# Design review: an antibody Fv against 4-carboxymuconolactone decarboxylase

The target was 4-carboxymuconolactone decarboxylase from Actinomycetes.

Target sequence: MNDRLALGLARQAELAGPDDRRRDTYARVARIAPDLPRLAIEFAWGDIHRRPGLDAARRELVVLGALIALGGVHAQIESHLDSALNAGLSPGELVEAIMQALPYAGFPRVFAAMDLACDVFERRGVVPARPPDMKE

Starting Fv, numbered sequentially along each chain: VH: QVQLVQSGAEVKKPGSSVKVSCKASGGEFRVYAYHWVRQAPGQGLEWMGEIITAQKRLDYNQRFKGRVTITADESTSTAYMELSSLRSEDTAVYYCARGLSPFQPRILGIWGQGTLVTVSS VL: DIVMTQTPLSLSVTPGQPASISCRSSQSLLASNGTTYLHWYLQKPGQSPQLLIYEASYRASGVPDRFSGSGSGTDFTLKISRVEAEDVGVYYCMQAVKNPYTFGQGTKLEIK

In silico complex, binder last:
């Protein structure tokens, strides 16, 4: 299907910020494996992310949970935090989504994801409206 | 083989506008970047802007912002560049160029034949 | 804007001899992921530009292996190991790291 790449690129662009760092990675990888970014865009974004029945924001929460649990994929977690904000999730909702992964992914992976969230929030100039306080 | 075929030479008066076309062959028009670059007689190359329709991406060189409009017609696989309020220093050959691949949009891999625009009274 | 400075601006070479063209940028052309957005183009007489080298050192399809690119950061070099008659034209370096993308002023290569 010759439209899969275009549909995948369009879906990704709907959720990308103006400085999408994935483009630099795709360009670098395309030098030696041009099919890898094509397959990633076509399948992950064109085929799966575009399915009806679940909106973009809820899909990004599932993606983040899976990436956090996988571990060691900091670039992907960071880019999907951006996509989640662009899909309409608030910074506070993202903090809670990361917290929700804690019982299943463990402290090291959740701390890493929270550190990445700090970086994304700083770069975008946003913060949670009121951080929760466990002792109150 | 991919080719970019541009519209023919134009002679324009100062203050008018010109619209240059760039028809792409080879399919998947929507996924490639299309750039516009001009070259004044005996001068070097000057990048004007780019468009990628699948990503709704449109970037202009600030030097031309307000005078240049870059568009595309996906149904005809054609990119367009319109330059308004023409001056004599806009006399140049205008090139379109396509990104090397969908993932290497910043590498101007394929160039059109160029369109001479002459601005004179 | 990132200024791209080429040296020399004109080069006259005996066939079979090497040629070297320098390109210097006013800012680093290295993106955060390690990609260097420096490209070389050749414009033969009466023709459109054509891609020679991309990302500092990679030859475009169909470009002979006598052409090579090197460099990093702000200093880049295009080398032709043995110049042939078909190599005449104007060589441009280009940065694509930051809008507006900018070209060097060009280096005209001629045969002695």
């Amino acid at each position: 299907m010759n439209d899969r790449l275009a549909l995948g690129l369009a879906r990704q662009a709907e959720l990308a910020g103006p400085d999408d760092r994935r483009r630099d990675t795709y360009a670098r990888v395309a030098r030696i494996a041009p099919d890898l970014p094509r397959l990633a865009i076509e399948f992950a974004w064109g085929d799966i992310h575009r399915r009806p029945g679940l909106d973009a924001a809820r899909r990004e929460l599932v993606v983040l949970g899976a990436l956090i649990a996988l571990g060691g994929v900091h670039a992907q977690i960071e880019s999907h935090l951006d996509s989640a904000l662009n899909a309409g999730l608030s910074p506070g909702e993202l903090v809670e989504a990361i917290m929700q992964a804690l019982p299943y992914a463990g402290f090291p992976r959740v701390f890493a994801a929270m550190d990445l969230a700090c970086d994304v929030f700083e770069r975008r100039g946003v913060v949670p409206a009121r951080p929760p306080d466990m002792k109150e | 083989q991919v080719q970019l075929v541009q519209s023919g030479a134009e002679v324009k008066k100062p203050g008018s506008s010109v619209k240059v076309s760039c028809k792409a062959s080879g399919g998947e028009f929507r996924v490639y970047a299309y750039h516009w670059v001009r070259q004044a007689p005996g001068q070097g190359l000057e990048w004007m802007g780019e468009i990628i329709t699948a990503q709704k991406r449109l970037d202009y060189n600030q030097r031309f912002k307000g005078r240049v409009t870059i568009t595309a017609d996906e149904s005809t696989s054609t990119a367009y560049m319109e330059l308004s309020s023409l001056r004599s220093e806009d006399t140049a050959v205008y090139y379109c160029a396509r990104g090397l691949s969908p993932f290497q949009p910043r590498i101007l891999g394929i160039w059109g034949q160029g369109t001479l625009v002459t601005v004179s009274s | 804007d990132i200024v791209m400075t080429q040296t020399p601006l004109s080069l006259s070479v005996t066939p079979g001899q090497p040629a070297s063209i320098s390109c210097r940028s006013s800012q680093s052309l290295l993106a955060s992921n390690g990609t260097t957005y420096l490209h070389w183009y050749l414009q033969k007489p009466g023709q459109s530009p054509q891609l020679l080298i991309y990302e500092a050192s990679y030859r475009a399809s169909g470009v002979p292996d006598r052409f090579s690119g090197s460099g990093s950061g702000t200093d880049f070099t295009l080398k032709i190991s043995r110049v042939e008659a078909e190599d005449v034209g104007v060589y441009y370096c280009m940065q694509a790291v930051k809008n507006p993308y900018t070209f060097g002023q060009g280096t005209k290569l001629e045969i002695k």

Every structure and effect described here was predicted, and none rests on a binding measurement.

## Heavy-chain CDR-H3 and the light-chain contacts

The first variant combined heavy-chain P102H with light-chain Y58I. Pro102 in CDR-H3 had rested on target Leu5, and Tyr58 in CDR-L2 on target Arg31. Computed binding went down relative to the starting design, which remained the incumbent. The complex could not be modelled reliably, so contacts offered no explanation, and neither edit could be singled out.

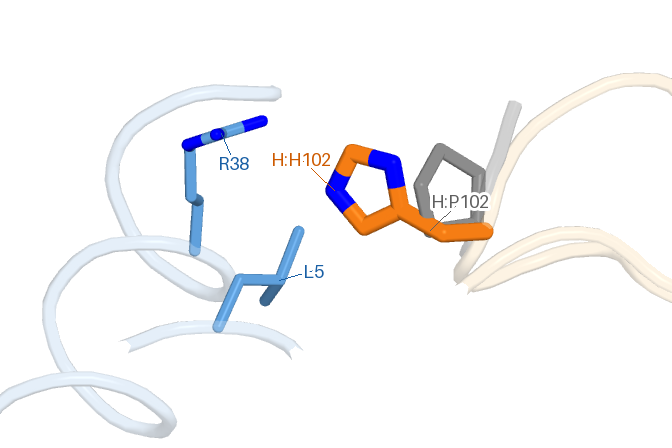
Heavy-chain P102H is shown with the old side chain in gray, the new one in orange, and target Leu5 and Arg38 in blue. Here and below, any dashes link polar atoms that lie close in one sampled model; only those that persist from model to model count as bonds in the text.

Light-chain Y37A removed a CDR-L1 ring that lay against target Asp24 and hydrogen-bonded to it. The edit was predicted to be tolerated, without gain, and was not kept. Ala37 made no lasting contact, but light-chain Thr35 now met target Arg28. Other partners of Asp24 probably made the tyrosine dispensable.

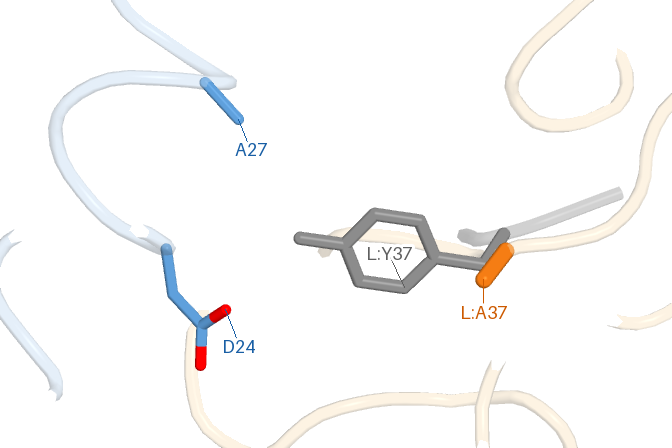
Light-chain Y37A is shown beside target Asp24 and Ala27.

In the same loop, light-chain N33E replaced an asparagine that touched target Asp24, hydrogen-bonded to its backbone, and used its own backbone to bond to target Arg28. This variant was expected to be a stronger binder and became the incumbent. Glu33 kept the Arg28 bond and lay against target Thr25. Light-chain Ser32 and Thr35 gained hydrogen bonds to Asp24, while heavy-chain Arg106 lost its salt bridge there. The benefit may have come from a better-seated loop, with an acid suiting the nearby target arginines.

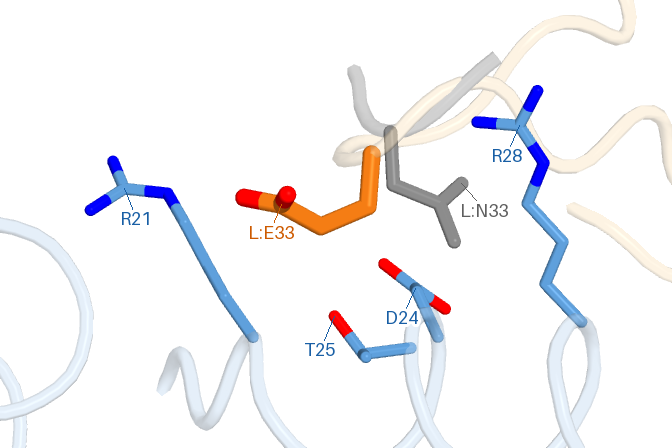
Light-chain N33E is shown among target Arg21, Asp24, Thr25 and Arg28.

Heavy-chain Q104E put a charge on a CDR-H3 side chain that covered target Ala27 and Ala30. It was predicted to be damaging. Glu104 touched the same alanines, although light-chain Tyr54 lost contact with target Arg31. Methyl groups probably offered the carboxylate nothing in return for the water it shed.

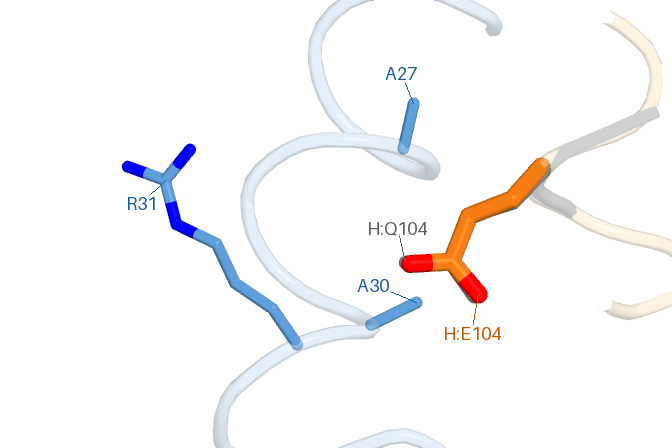
Heavy-chain Q104E is shown with target Ala27, Ala30 and Arg31.

## The heavy chain along the target's first helix

Heavy-chain A54G removed the CDR-H2 methyl group that sat on target Ala6. Computed binding went down. Gly54 only grazed target Ala10, and although the heavy chain gained contacts with target Arg23, light-chain Ser32 lost its bonds to target Asp24. Losing a small, snug contact may have let the whole Fv shift.

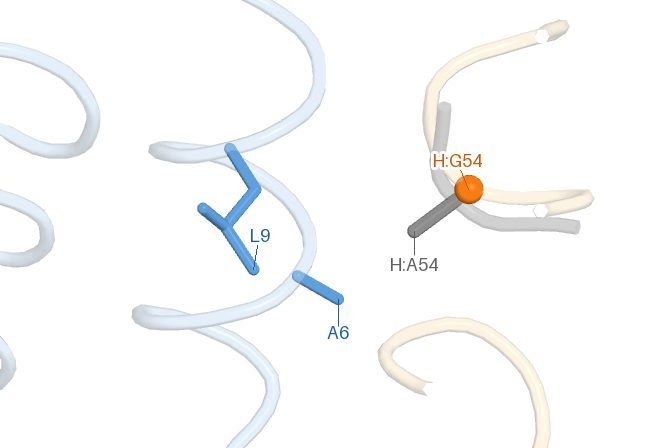
Heavy-chain A54G is shown near target Ala6 and Leu9.

Heavy-chain P102L exchanged the proline on target Leu5 for a longer, more flexible hydrophobic residue. The result was expected to be a weaker binder. Leu102 reached both target Leu5 and Leu9, but heavy-chain Phe103 lost Leu5 and Gln104 lost target Ala27. Proline probably mattered for holding its CDR-H3 neighbours in position.

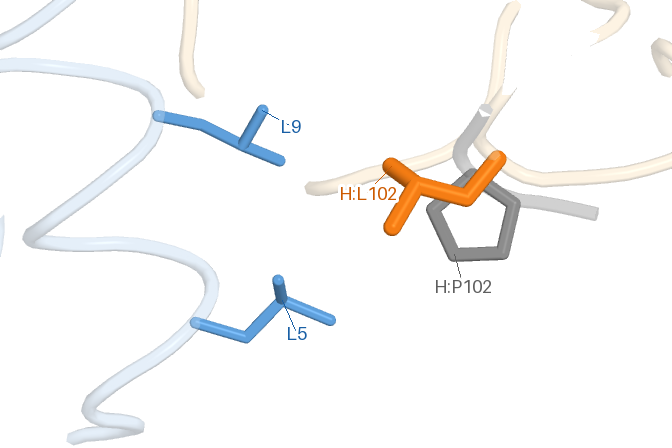
Heavy-chain P102L is shown with target Leu5 and Leu9.

Heavy-chain A54Y placed an aromatic ring where alanine had met target Ala6. Computed binding went down sharply. Tyr54 lay on target Leu9 instead, heavy-chain Phe103 left target Leu5, and light-chain Ser32 lost its bonds to target Asp24, which now sat near the like charge of light-chain Glu33. The ring seemed to fit only by displacing the rest of the interface.

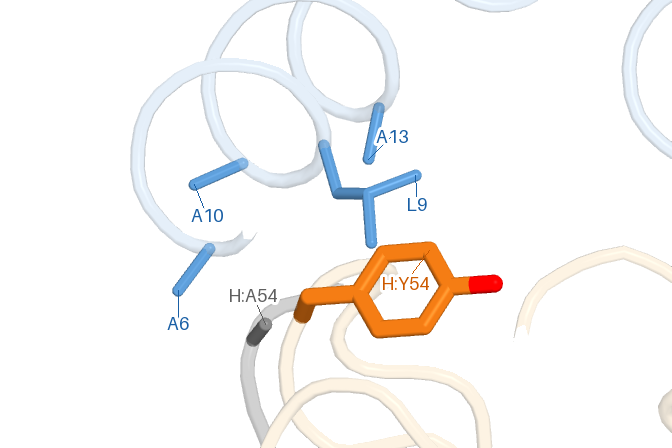
Heavy-chain A54Y is shown against target Ala6, Leu9, Ala10 and Ala13.

Heavy-chain V31F enlarged a CDR-H1 valine nestled among target Leu5, Ala6 and Leu9. The edit was predicted to be severely damaging. No dependable pose emerged, so crowding by the ring could only be inferred from valine's close fit.

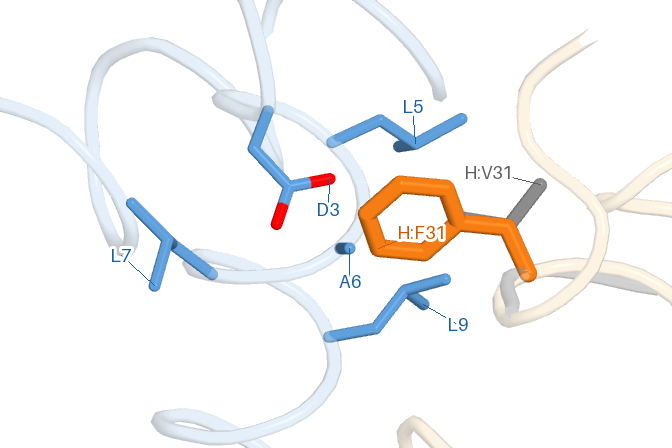
Heavy-chain V31F is laid onto the earlier design's pose, near target Leu5, Ala6 and Leu9.

## Aromatic contacts and the CDR-H2 edge

Light-chain Y54A trimmed a framework tyrosine that leaned on target Arg31. Computed binding stayed about level, and the incumbent was retained. Ala54 had no stable partner, while light-chain Tyr37 regained its packing against target Asp24. Light-chain Glu55 and Tyr58 probably sufficed to hold Arg31.

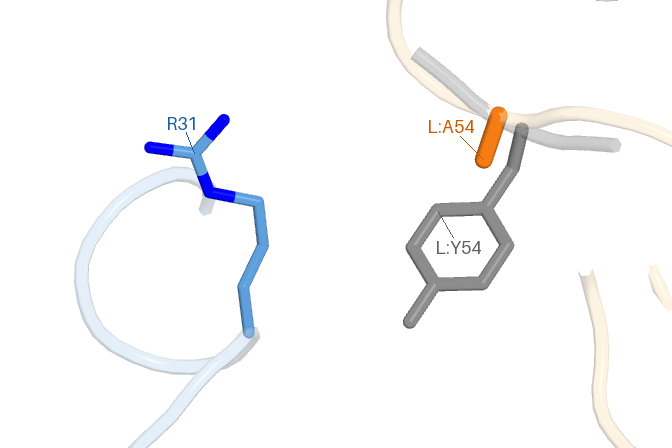
Light-chain Y54A is shown beside target Arg31.

Heavy-chain F103H was paired with light-chain Y37M. Phe103 had filled a largely hydrophobic patch of target Leu5, Tyr26, Pro37, Arg38 and Ile41, and Tyr37 had hydrogen-bonded to target Asp24. The variant was expected to be a much weaker binder, and its placement on the target was uncertain. Since Tyr37 had earlier been dispensable, polar histidine in that patch was the likelier cause, though it was not tested alone.

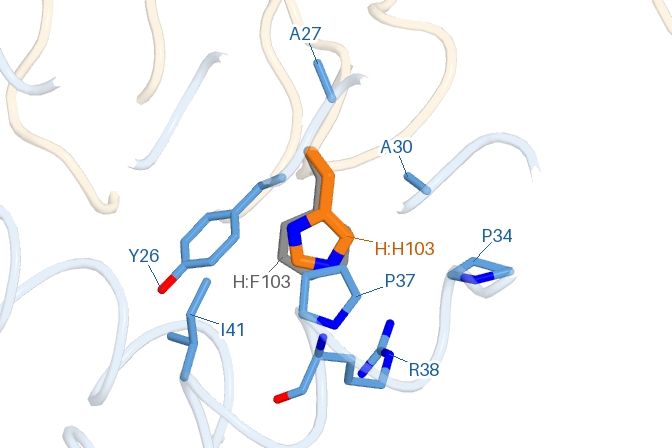
Heavy-chain F103H is laid onto the earlier design's pose, among target Tyr26, Pro37, Arg38 and Ile41.

Heavy-chain R30N/A54W altered two residues touching target Ala6, with Arg30 also forming a salt bridge to target Asp3. Together they were predicted to be damaging. Asn30 made no persistent contact, Trp54 lay on target Leu9 and Arg23, and CDR-L1 lost hydrogen bonds to target Asp24 and Arg28. The disturbance resembled that of heavy-chain A54Y, but the missing salt bridge may also have contributed.

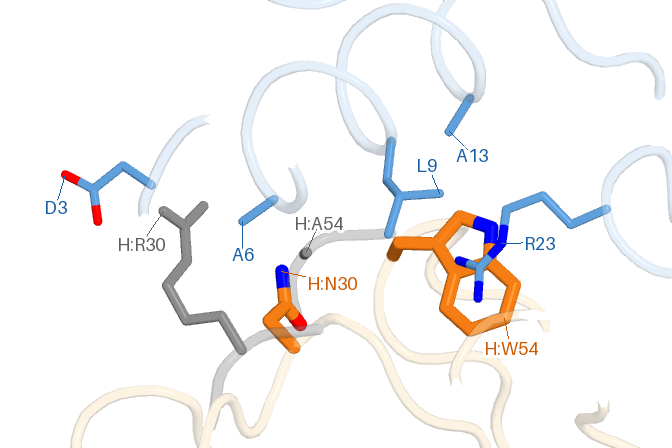
Heavy-chain R30N/A54W is shown with target Asp3, Ala6, Leu9 and Arg23.

Heavy-chain Q55M replaced a CDR-H2 glutamine that touched target Ala13 and hydrogen-bonded to target Arg23. Computed binding went up, and the edit joined light-chain N33E in the incumbent. Met55 gave up the hydrogen bond but lay across target Leu9, Ala13 and Arg23. A flexible nonpolar chain probably matched this hydrophobic helix face better than an amide.

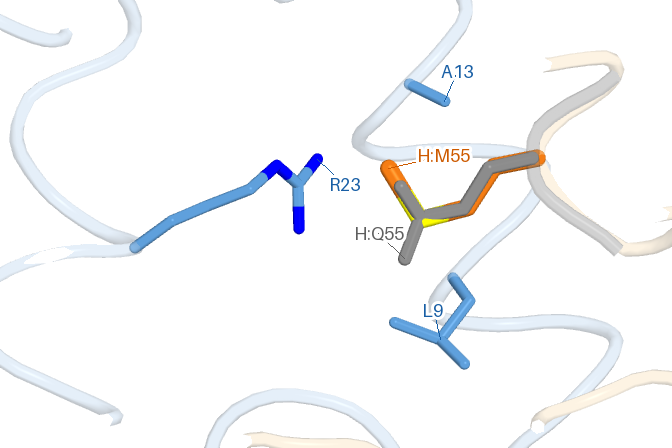
Heavy-chain Q55M is shown with target Leu9, Ala13 and Arg23.

Heavy-chain F103M came with light-chain Y58D. Phe103 had occupied its patch around target Tyr26, while Tyr58 had both rested on and hydrogen-bonded to target Arg31. This variant was expected to be a weaker binder. Met103 touched target Ala30, Pro37 and Ile41 but missed Leu5, Tyr26 and Arg38. Asp58 formed a salt bridge with Arg31, and heavy-chain arginines formed others with target Asp20. The new charge pairs apparently could not replace the lost aromatic packing, though either edit could have been responsible.

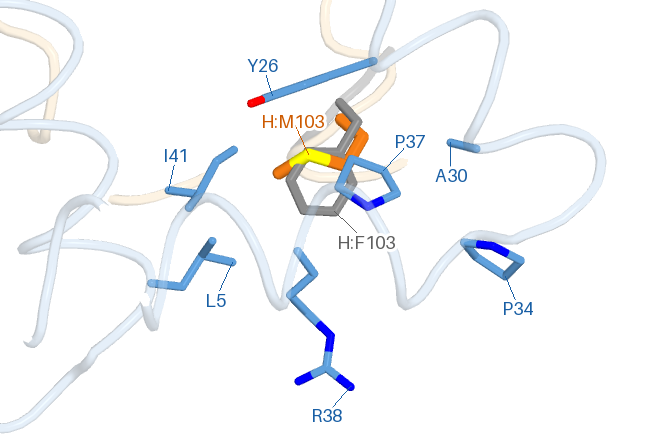
Heavy-chain F103M is shown among target Leu5, Tyr26, Ala30, Pro37, Arg38 and Ile41.

## The loops around target Asp24, and the CDR-H1 rim

Light-chain A31G shortened a CDR-L1 residue that only brushed target Asp24. It was predicted to be tolerated, with little change, and was not carried forward. Gly31 stayed equally peripheral. The backbone of light-chain residues 33 to 35 gained hydrogen bonds to Asp24 as Ser32 lost one, plausibly an even trade.

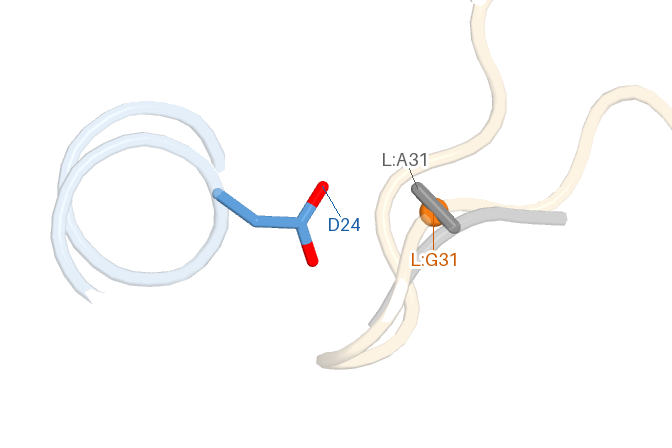
Light-chain A31G is shown beside target Asp24.

Heavy-chain Q104R and light-chain Y37K introduced positive charges where Gln104 had covered target Ala27 and Ala30, and Tyr37 had touched and hydrogen-bonded to target Asp24. Computed binding went down steeply. Lys37 formed a salt bridge with Asp24, but Arg104 kept only Ala27, heavy-chain Phe103 lost target Leu5, and light-chain Ser32 lost contacts with target Arg21 and Asp24. As with Q104E, charge over the alanines may have been costly, although the lysine could have shared the blame.

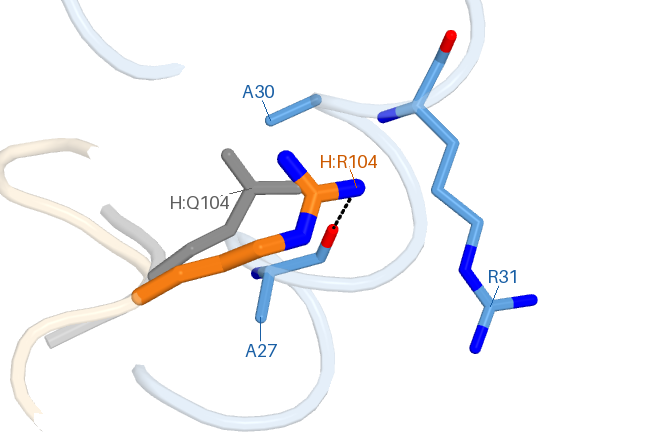
Heavy-chain Q104R is shown with target Ala27, Ala30 and Arg31.

Heavy-chain E28D was combined with light-chain T35N. Glu28 in CDR-H1 had formed a salt bridge with target Arg38, and Thr35 in CDR-L1 had hydrogen-bonded to the backbone of target Asp24. The pair was predicted to be advantageous and entered the incumbent. Asp28 traded the salt bridge for contact with target Met1. Asn35 kept the backbone bond while settling against target Asp24 and Arg28, and heavy-chain Arg106 regained its salt bridge to Asp24. A closer fit around Asp24 was a plausible reason, but neither edit was isolated.

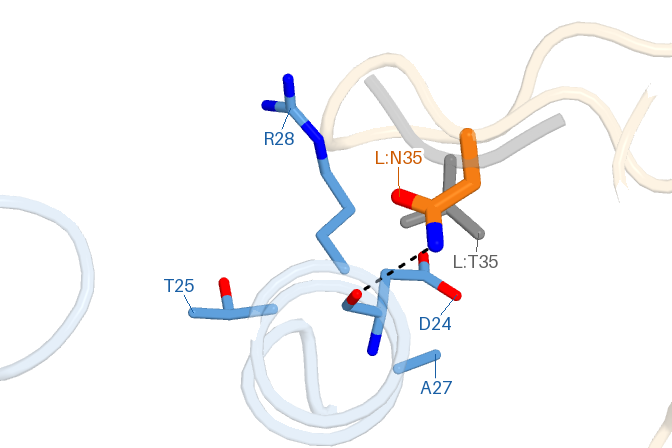
Light-chain T35N is shown with target Asp24, Thr25, Ala27 and Arg28.

## The whole interface

The best design carried heavy-chain E28D/Q55M and light-chain N33E/T35N. It was expected to be a much stronger binder than the start, and its interface was modelled with confidence.

Final Fv: VH: QVQLVQSGAEVKKPGSSVKVSCKASGGDFRVYAYHWVRQAPGQGLEWMGEIITAMKRLDYNQRFKGRVTITADESTSTAYMELSSLRSEDTAVYYCARGLSPFQPRILGIWGQGTLVTVSS VL: DIVMTQTPLSLSVTPGQPASISCRSSQSLLASEGNTYLHWYLQKPGQSPQLLIYEASYRASGVPDRFSGSGSGTDFTLKISRVEAEDVGVYYCMQAVKNPYTFGQGTKLEIK

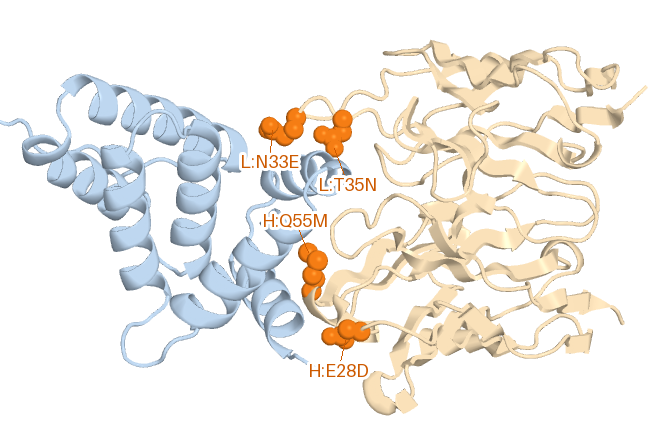
The final complex is shown with the target in pale blue, the binder in pale orange, and side chains that differ from the start as orange spheres.

On the heavy chain, the predictions favored closely fitted nonpolar contacts: aromatic Phe103 in the patch around target Tyr26, rigid Pro102 beside it, and neutral Gln104 over the target alanines. Along the target's first helix, they favored compact heavy-chain Val31 and Ala54, with flexible Met55 reaching target Leu9 and Ala13.

On the light chain, they favored a polar CDR-L1, with Ser32 and Asn35 hydrogen-bonding to target Asp24 and acidic Glu33, which paired with target Arg21 in the final model. Light-chain Ala31, Tyr37 and Tyr54 could each be made smaller at little predicted cost.

The predictions argued against bulk at heavy-chain positions 31 and 54, glycine at 54, replacing Pro102, and charge at 104. On the evidence of paired edits only, they also disfavored giving up heavy-chain Phe103.